Reshaping a helical minibinder on an outer membrane barrel

The target was an outer membrane protein beta-barrel domain-containing protein from Alphaproteobacteria.

Target sequence: MTGKLALITTVSMLAAGSALAQSSGNWTGFYGGAQIGYADIDTNLSGVNGDGAIGGIILGYDYDLGDWVVGGGFDYDWANIDLSSAATVEKVWRIKARAGYKVNPQGLLYGTAGYADADTDNLGSDNGWFIGAGYEQIVAPNISVGGELLYHEFDDFNSSGVDVDATTLQLRVAYRF

The starting design was a minibinder of 75 residues, folded into three helices.

Starting sequence: DEKMKKDKKFFRALMEAVVESLDSEKEREKFKEIVKLMLSFLEIMIEIYKDTDEQQYKTAKMFYEVAQEILEELN

Predicted structure:
Amino acid sequence: MTGKLALITTVSMLAAGSALAQSSGNWTGFYGGAQIGYADIDTNLSGVNGDGAIGGIILGYDYDLGDWVVGGGFDYDWANIDLSSAATVEKVWRIKARAGYKVNPQGLLYGTAGYADADTDNLGSDNGWFIGAGYEQIVAPNISVGGELLYHEFDDFNSSGVDVDATTLQLRVAYRF
Amino acid sequence: DEKMKKDKKFFRALMEAVVESLDSEKEREKFKEIVKLMLSFLEIMIEIYKDTDEQQYKTAKMFYEVAQEILEELN
């Protein structure tokens, strides 16, 4: 319940922001696409860690403020990352906010943070937070590409006493609607 | 028009990829909540753009229609 209220509030604030900006920029709008990369996952249990490929879909909405862009998004990633024999991380989804500065009209250097949920085969699922940074470049009228580095933390995963940290580096490609 | 039809198919394909990967009732319920949140956001976007930006309005409506269909699929 609390998470849903916070998410609704965050989405509503992004929507309300569109009424305040009088920008001629080209970043405002919806986007959707895919990402792929690599995850490195550590835990506080000796010998329980892993790494592997991760990737999925991305969706979002950006609002162009002129020199700055703010936005919100949703990532849904698939993975098959074994944490030794203890668990396999299968899915990670994120609800994210971002804010960035246009280093040129087609290039955005941004920070991002939000809520993450990870699903495993043995440890169940739990939520955490992430923070990170990225760069996105519009390379054609409706196409952008970028890279994003995220650090995630899931404390006391599913009340198991296991702390899970995940670092991801992903290449992102988006169609801008 | 043709662009809108292609955009709708693309967005639906992204959503269906998630739906097809849901392995449990718990995962299905989690995604259902996400789709409901998307619908709430889209309702706001539709109202904001209804009389101010026809292109954004049409895009938000298309997203809304697809998200509604996805929610029905999850029920």

All structures and outcomes here are a structural model's predictions, and none has been checked by experiment.

The binder lay across a largely hydrophobic face of the target's strands. Helix 1 ran from the target's Y175 and F177, past L59 and I57, to Y76 and W78. The following loop and the start of helix 2 met the target's charged K91, D117 and D119. Helix 2 continued over F74 and W93 to F30 and Y61, and helix 3 rested on F30 and F177.

Each variant was built on the best design so far, called the baseline, and compared with it. Changes always refer to binder positions.

1. For the D7L/L22I variant, predicted binding was far worse. The binder's D7, in helix 1, had hydrogen-bonded to the target's Y175 and lain against both that ring and F177, while L22, in the loop, had only grazed the target's Y76. The model could not place the variant reliably. Leucine cannot make the aspartate's hydrogen bond, and isoleucine's branching may have strained the loop, but the two effects could not be separated.

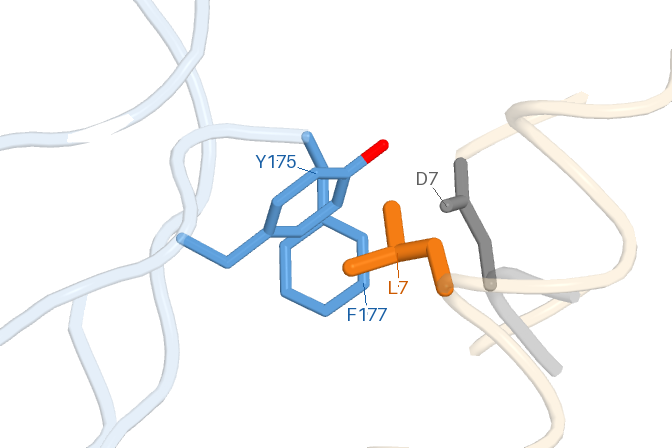
D7L overlaid on the earlier pose near the target's Y175 and F177, with the old side chain gray, the new one orange and target residues blue. Only one of the repeated predictions is pictured each time, with dashes for its possible hydrogen bonds; the description keeps to bonds found in a majority of the models.

2. Carrying F11R/L37I, the binder was predicted to bind much less readily. F11 in helix 1 had rested on the target's L59, and L37 in helix 2 on the target's L7 and I8. Again, no trustworthy pose emerged. Arginine brought a charge to a greasy surface, which seemed a likelier problem than trading leucine for its isomer.

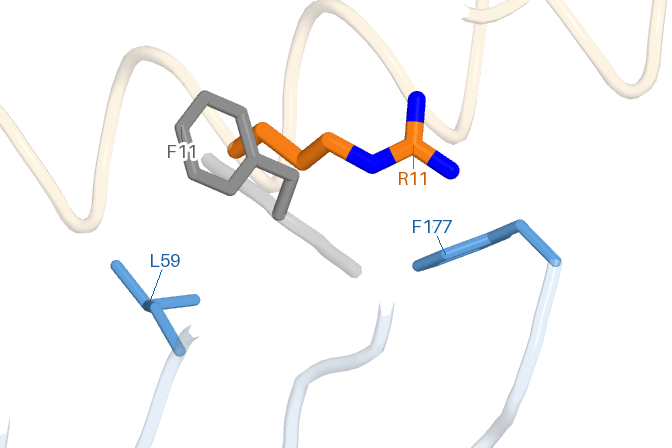
F11R beside the target's L59 and F177.

3. With D7S/L37F installed, the design was modelled as an inferior binder. S7 still touched the target's F177 but lost the hydrogen bond and packing with Y175, perhaps because serine was too short. F37 found no lasting contact to replace those leucine had made. Either loss could have contributed.

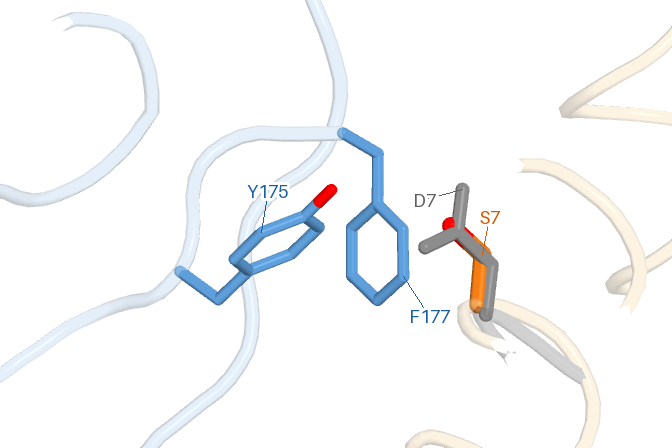
D7S with the target's Y175 and F177.

4. M45Q/I48L, both in helix 2, was a large predicted regression from the baseline. M45 had lain against the target's F30 and Y61. Glutamine kept Y61 and added a hydrogen bond to it, but let go of F30. Position 48 merely went from brushing the target's S18 to brushing A15 and A16. The new polar bond was probably poor compensation for methionine's fit against the aromatic rings.

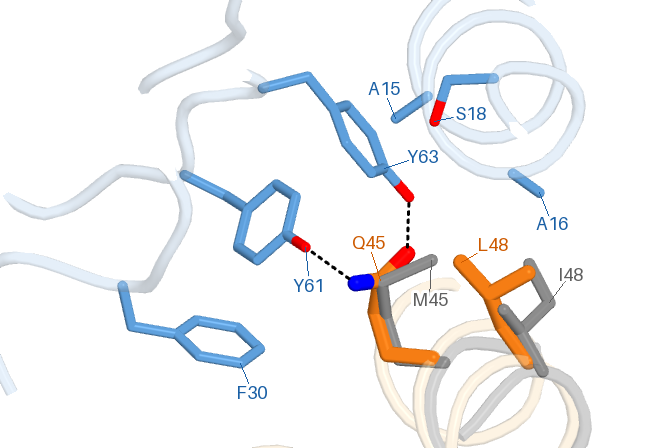
M45Q and I48L among the target's F30, Y61, Y63, A15, A16 and S18.

5. When L22F was made, computed binding went down sharply. Leucine had hardly reached the target's Y76, whereas phenylalanine settled against it, so the contacts did not explain the loss. The larger ring may have disturbed the loop, whose neighboring S21 and D23 both engaged the target's K91.

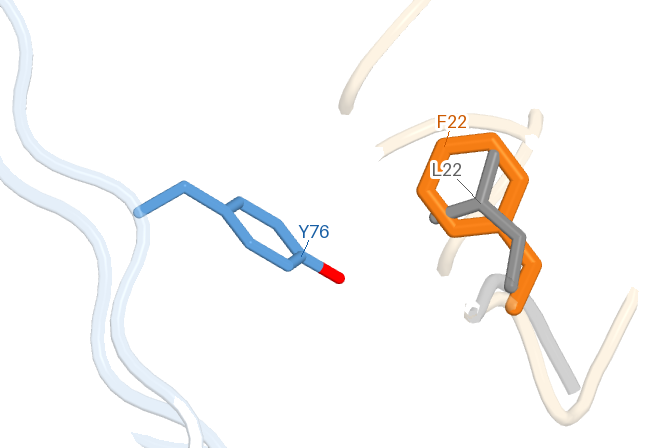
L22F next to the target's Y76.

6. The next variant modelled was V18I/I48L, and it appeared to enhance binding. I18, in helix 1, kept valine's contacts with the target's I57 and Y76, and its extra carbon may have filled the space more snugly. L48 now sat against the target's A15, where isoleucine had only skimmed S18. Neither change could take sole credit, though leucine's presence here pointed to M45Q as the trouble in variant 4. Both were carried into the new baseline.

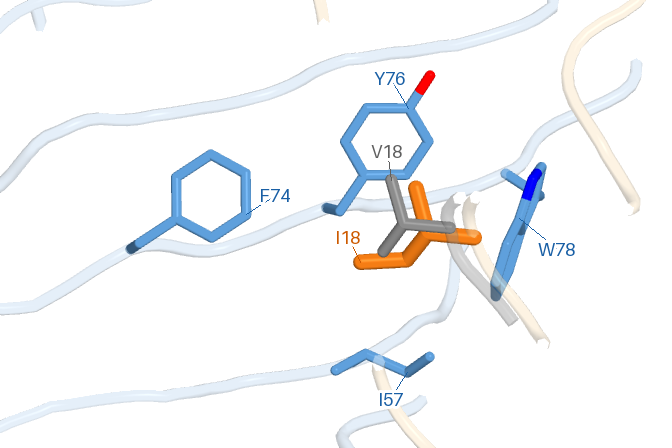
V18I among the target's I57, F74, Y76 and W78.

7. For I34V/Q56N, the interface was predicted to bind about the same. Valine at 34, in helix 2, still reached the target's F74 and W93, so a slightly smaller branched side chain seemed sufficient. Position 56, in helix 3, stayed in faint contact with the target's T28, G29 and F30 and drew away from Y61. The baseline was kept.

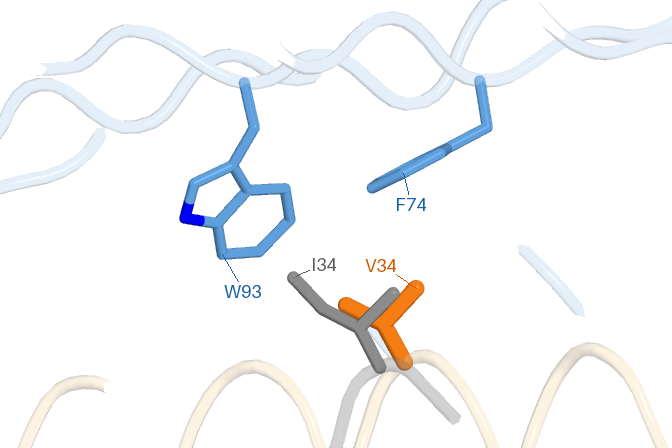
I34V against the target's F74 and W93.

8. With K8R/S40D, the binder was expected to bind more readily. Neither position 8 in helix 1 nor position 40 in helix 2 made lasting contact with the target, before or after. The contacts therefore left the gain unexplained, although an effect on the binder's own helices or surface charge was possible. Both changes joined the baseline.

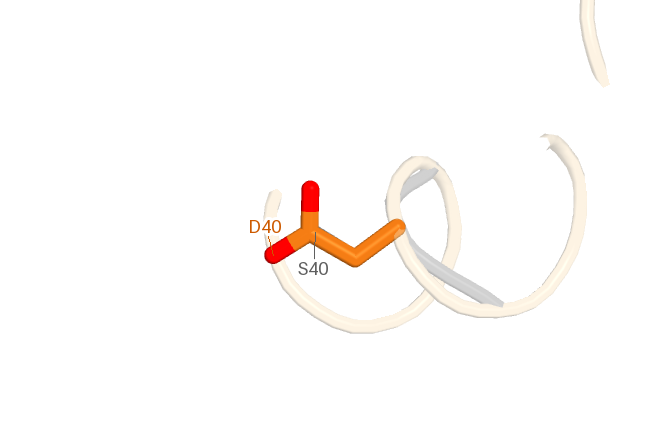
S40D, with the old binder overlaid on the new pose and no target residue near enough to draw.

9. Once I18H was installed, the design became a far inferior binder in the model. Isoleucine had nestled against the target's I57 and Y76, and with histidine no dependable pose was found. Since valine and isoleucine had both been accommodated, this spot likely needed a compact hydrophobic side chain and could not take a flat, polar ring.

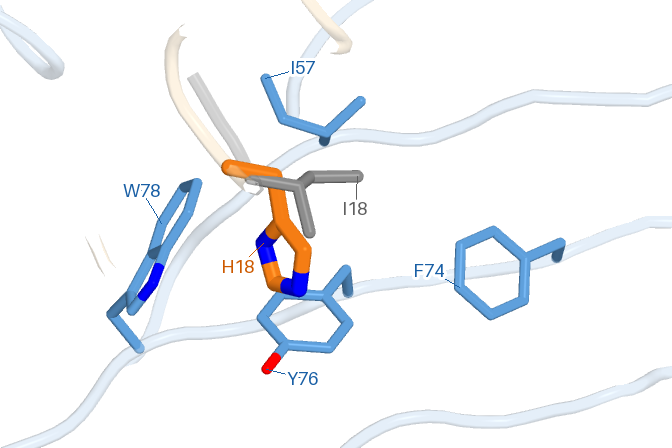
I18H overlaid on the earlier pose, with the target's I57, F74, Y76 and W78.

10. K30R/A60R fell far behind the baseline in predicted binding. K30, in helix 2, had formed salt bridges with the target's D117 and D119 and a hydrogen bond with S125. Of these, arginine kept only D117, and it leaned on W93. In helix 3, R60 retained alanine's contact with the target's F30 and hydrogen-bonded to Y61. Meanwhile, the binder's Y49 lost its own bond to Y61, T59 left F30, and M38 left F74. A long, charged side chain in alanine's place may have crowded its neighbors.

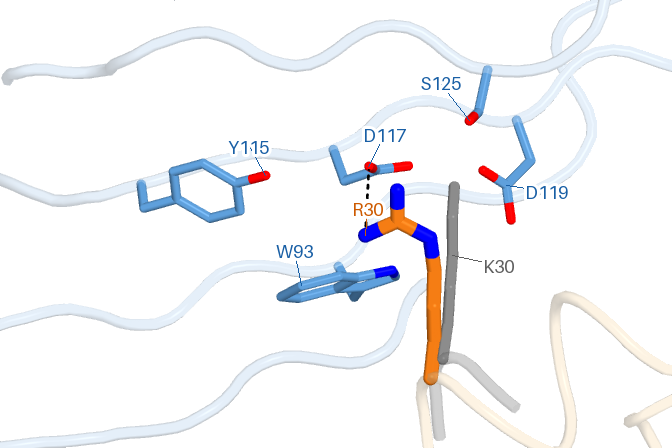
K30R with the target's W93, Y115, D117, D119 and S125.

11. Making E27R/I34L lowered predicted binding greatly. E27, early in helix 2, had paired with the target's K91, despite lying near the like-charged D119. Arginine instead paired with the target's E90 and D119 and put a positive charge beside K91. The binder's S21 and D23 both lost their bonds to that lysine, and M38 slipped off F74. L34 kept the contacts with F74 and W93, so the broken network around K91 was the likelier cause.

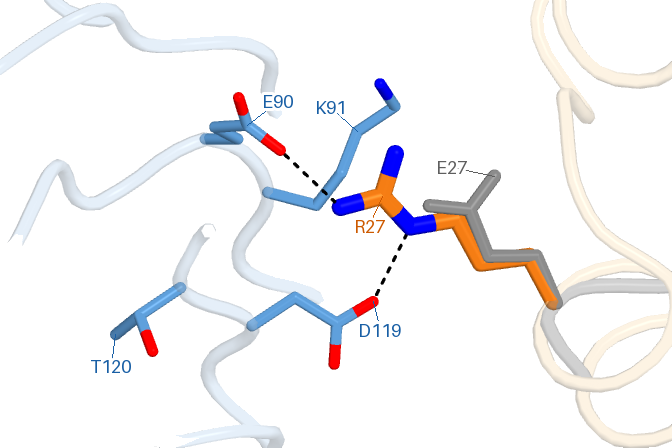
E27R near the target's E90, K91, D119 and T120.

12. A17M/F31K appeared in the model to impair binding severely, and the binder took up a different pose. A17, in helix 1, had lightly touched the target's I57 and W78, while methionine only grazed A34. F31, in helix 2, had rested on the target's F74, and lysine found no stable partner. Replacing that aromatic contact with a charge plausibly unseated the binder, though the added bulk at 17 may have contributed.

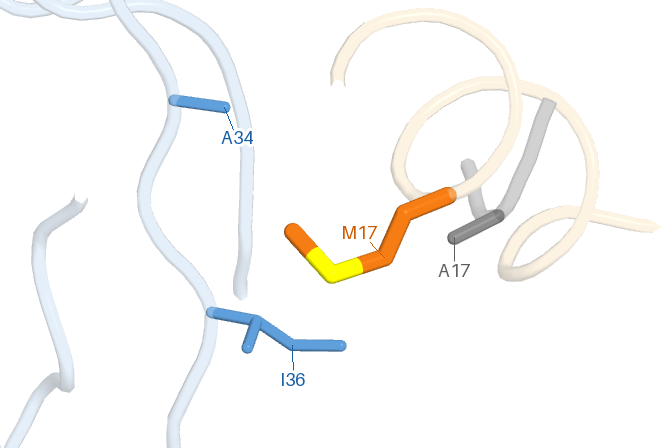
A17M near the target's A34 and I36, with the old binder overlaid on the new pose.

13. For D7N, the interface was computed to bind worse. Asparagine preserved the hydrogen bond to the target's Y175 and the packing against Y175 and F177, so no missing contact accounted for the drop. The two side chains are nearly the same shape, which suggested that aspartate's charge mattered, perhaps by making it a better acceptor for the tyrosine hydroxyl.

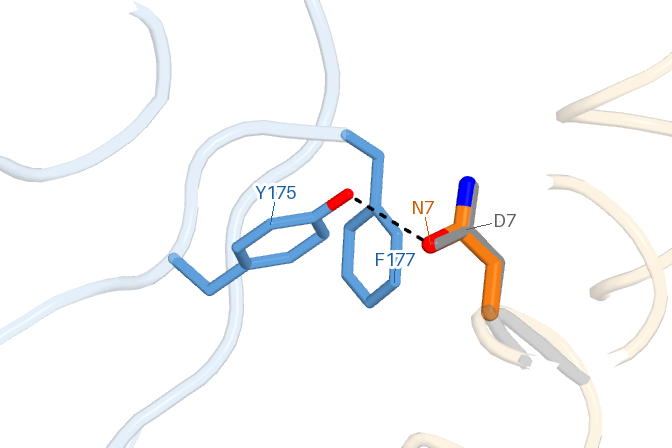
D7N beside the target's Y175 and F177.

14. Bearing D7Y/I34P, the binder was predicted to bind far less readily. Y7 lay against the target's Y175 and F177 but made no hydrogen bond. P34 still touched F74 and W93, although proline lacks the backbone NH that a helix relies on. Elsewhere, the binder's F10 lost Y175, F11 lost F177, and E27 no longer lay along K91. The bulky ring, a distorted helix 2, or both could have loosened the fit.

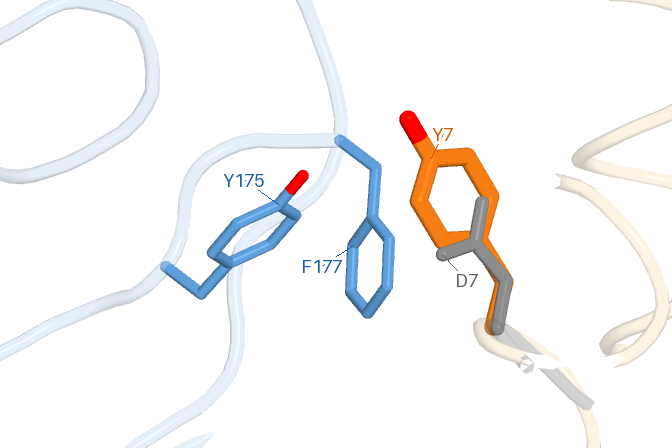
D7Y with the target's Y175 and F177.

15. With A17L/K30R installed, the design was a roughly equivalent binder by prediction. L17 only skimmed the target's I57 and W78, as alanine had. This time R30 reproduced lysine's salt bridges to D117 and D119 and its hydrogen bond to S125. Either positive side chain thus seemed workable, casting suspicion on A60R in variant 10. The baseline stayed unchanged.

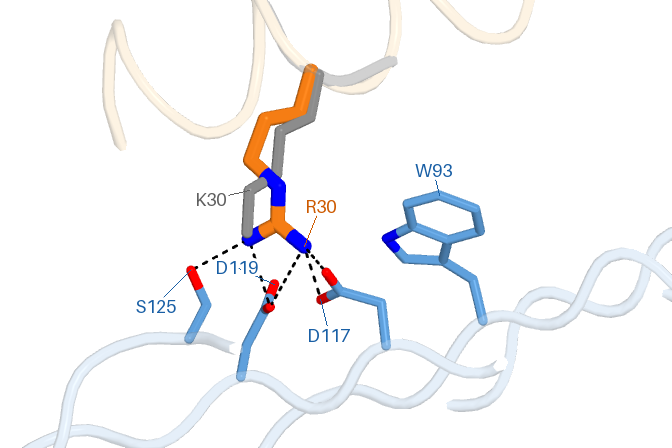
K30R facing the target's W93, D117, D119 and S125.

16. Q55H was a predicted improvement on the baseline. Glutamine at this helix 3 position had made no lasting contact with the target. Histidine just reached the target's F177, and the binder's T59, a turn along the helix, now pressed against that ring too. The gain may have come from helix 3 settling closer around F177. The change was kept.

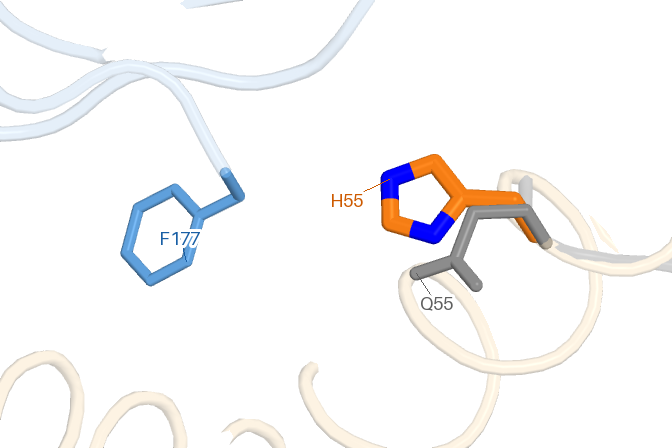
Q55H near the target's F177.

The best design overall was this last variant, carrying K8R/V18I/S40D/I48L/Q55H. Its predicted binding was far better than the starting design's, and its interface was modelled with confidence.

Final sequence: DEKMKKDRKFFRALMEAIVESLDSEKEREKFKEIVKLMLDFLEIMIELYKDTDEHQYKTAKMFYEVAQEILEELN

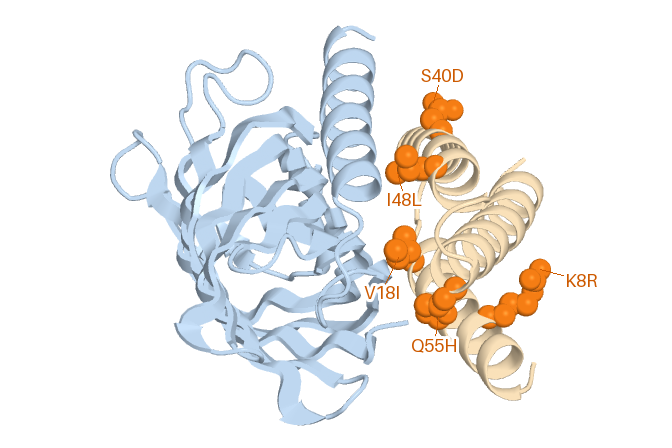
The final complex, with the target pale blue, the binder pale orange and the side chains that differ from the start shown as orange spheres.

The predictions favored a binder that covered the target's hydrophobic face with well-fitted nonpolar side chains. On helix 1, F10, F11 and L14 covered the target's G32, I57, L59, Y175 and F177, and position 18 needed a compact branched residue against I57 and Y76. On helix 2, F31 and an isoleucine or valine at 34 covered F74 and W93, while F41, L42, M45 and Y49 met F30 and Y61. On helix 3, T59, A60, M62 and F63 lay over F30 and F177, with histidine preferred to glutamine at 55.

The favored polar contacts were specific: aspartate at 7 for the target's Y175, S21 with acidic residues at 23 and 27 for K91, and lysine or arginine at 30 for D117 and D119.

On single-change evidence, the predictions argued against asparagine at 7, histidine at 18 and phenylalanine at 22. Less certainly, because the changes came in pairs, they also argued against positive charges at 11, 27, 31 and 60, glutamine at 45 and proline at 34. A new hydrogen bond or salt bridge did not rescue any variant that gave up established contacts along the way.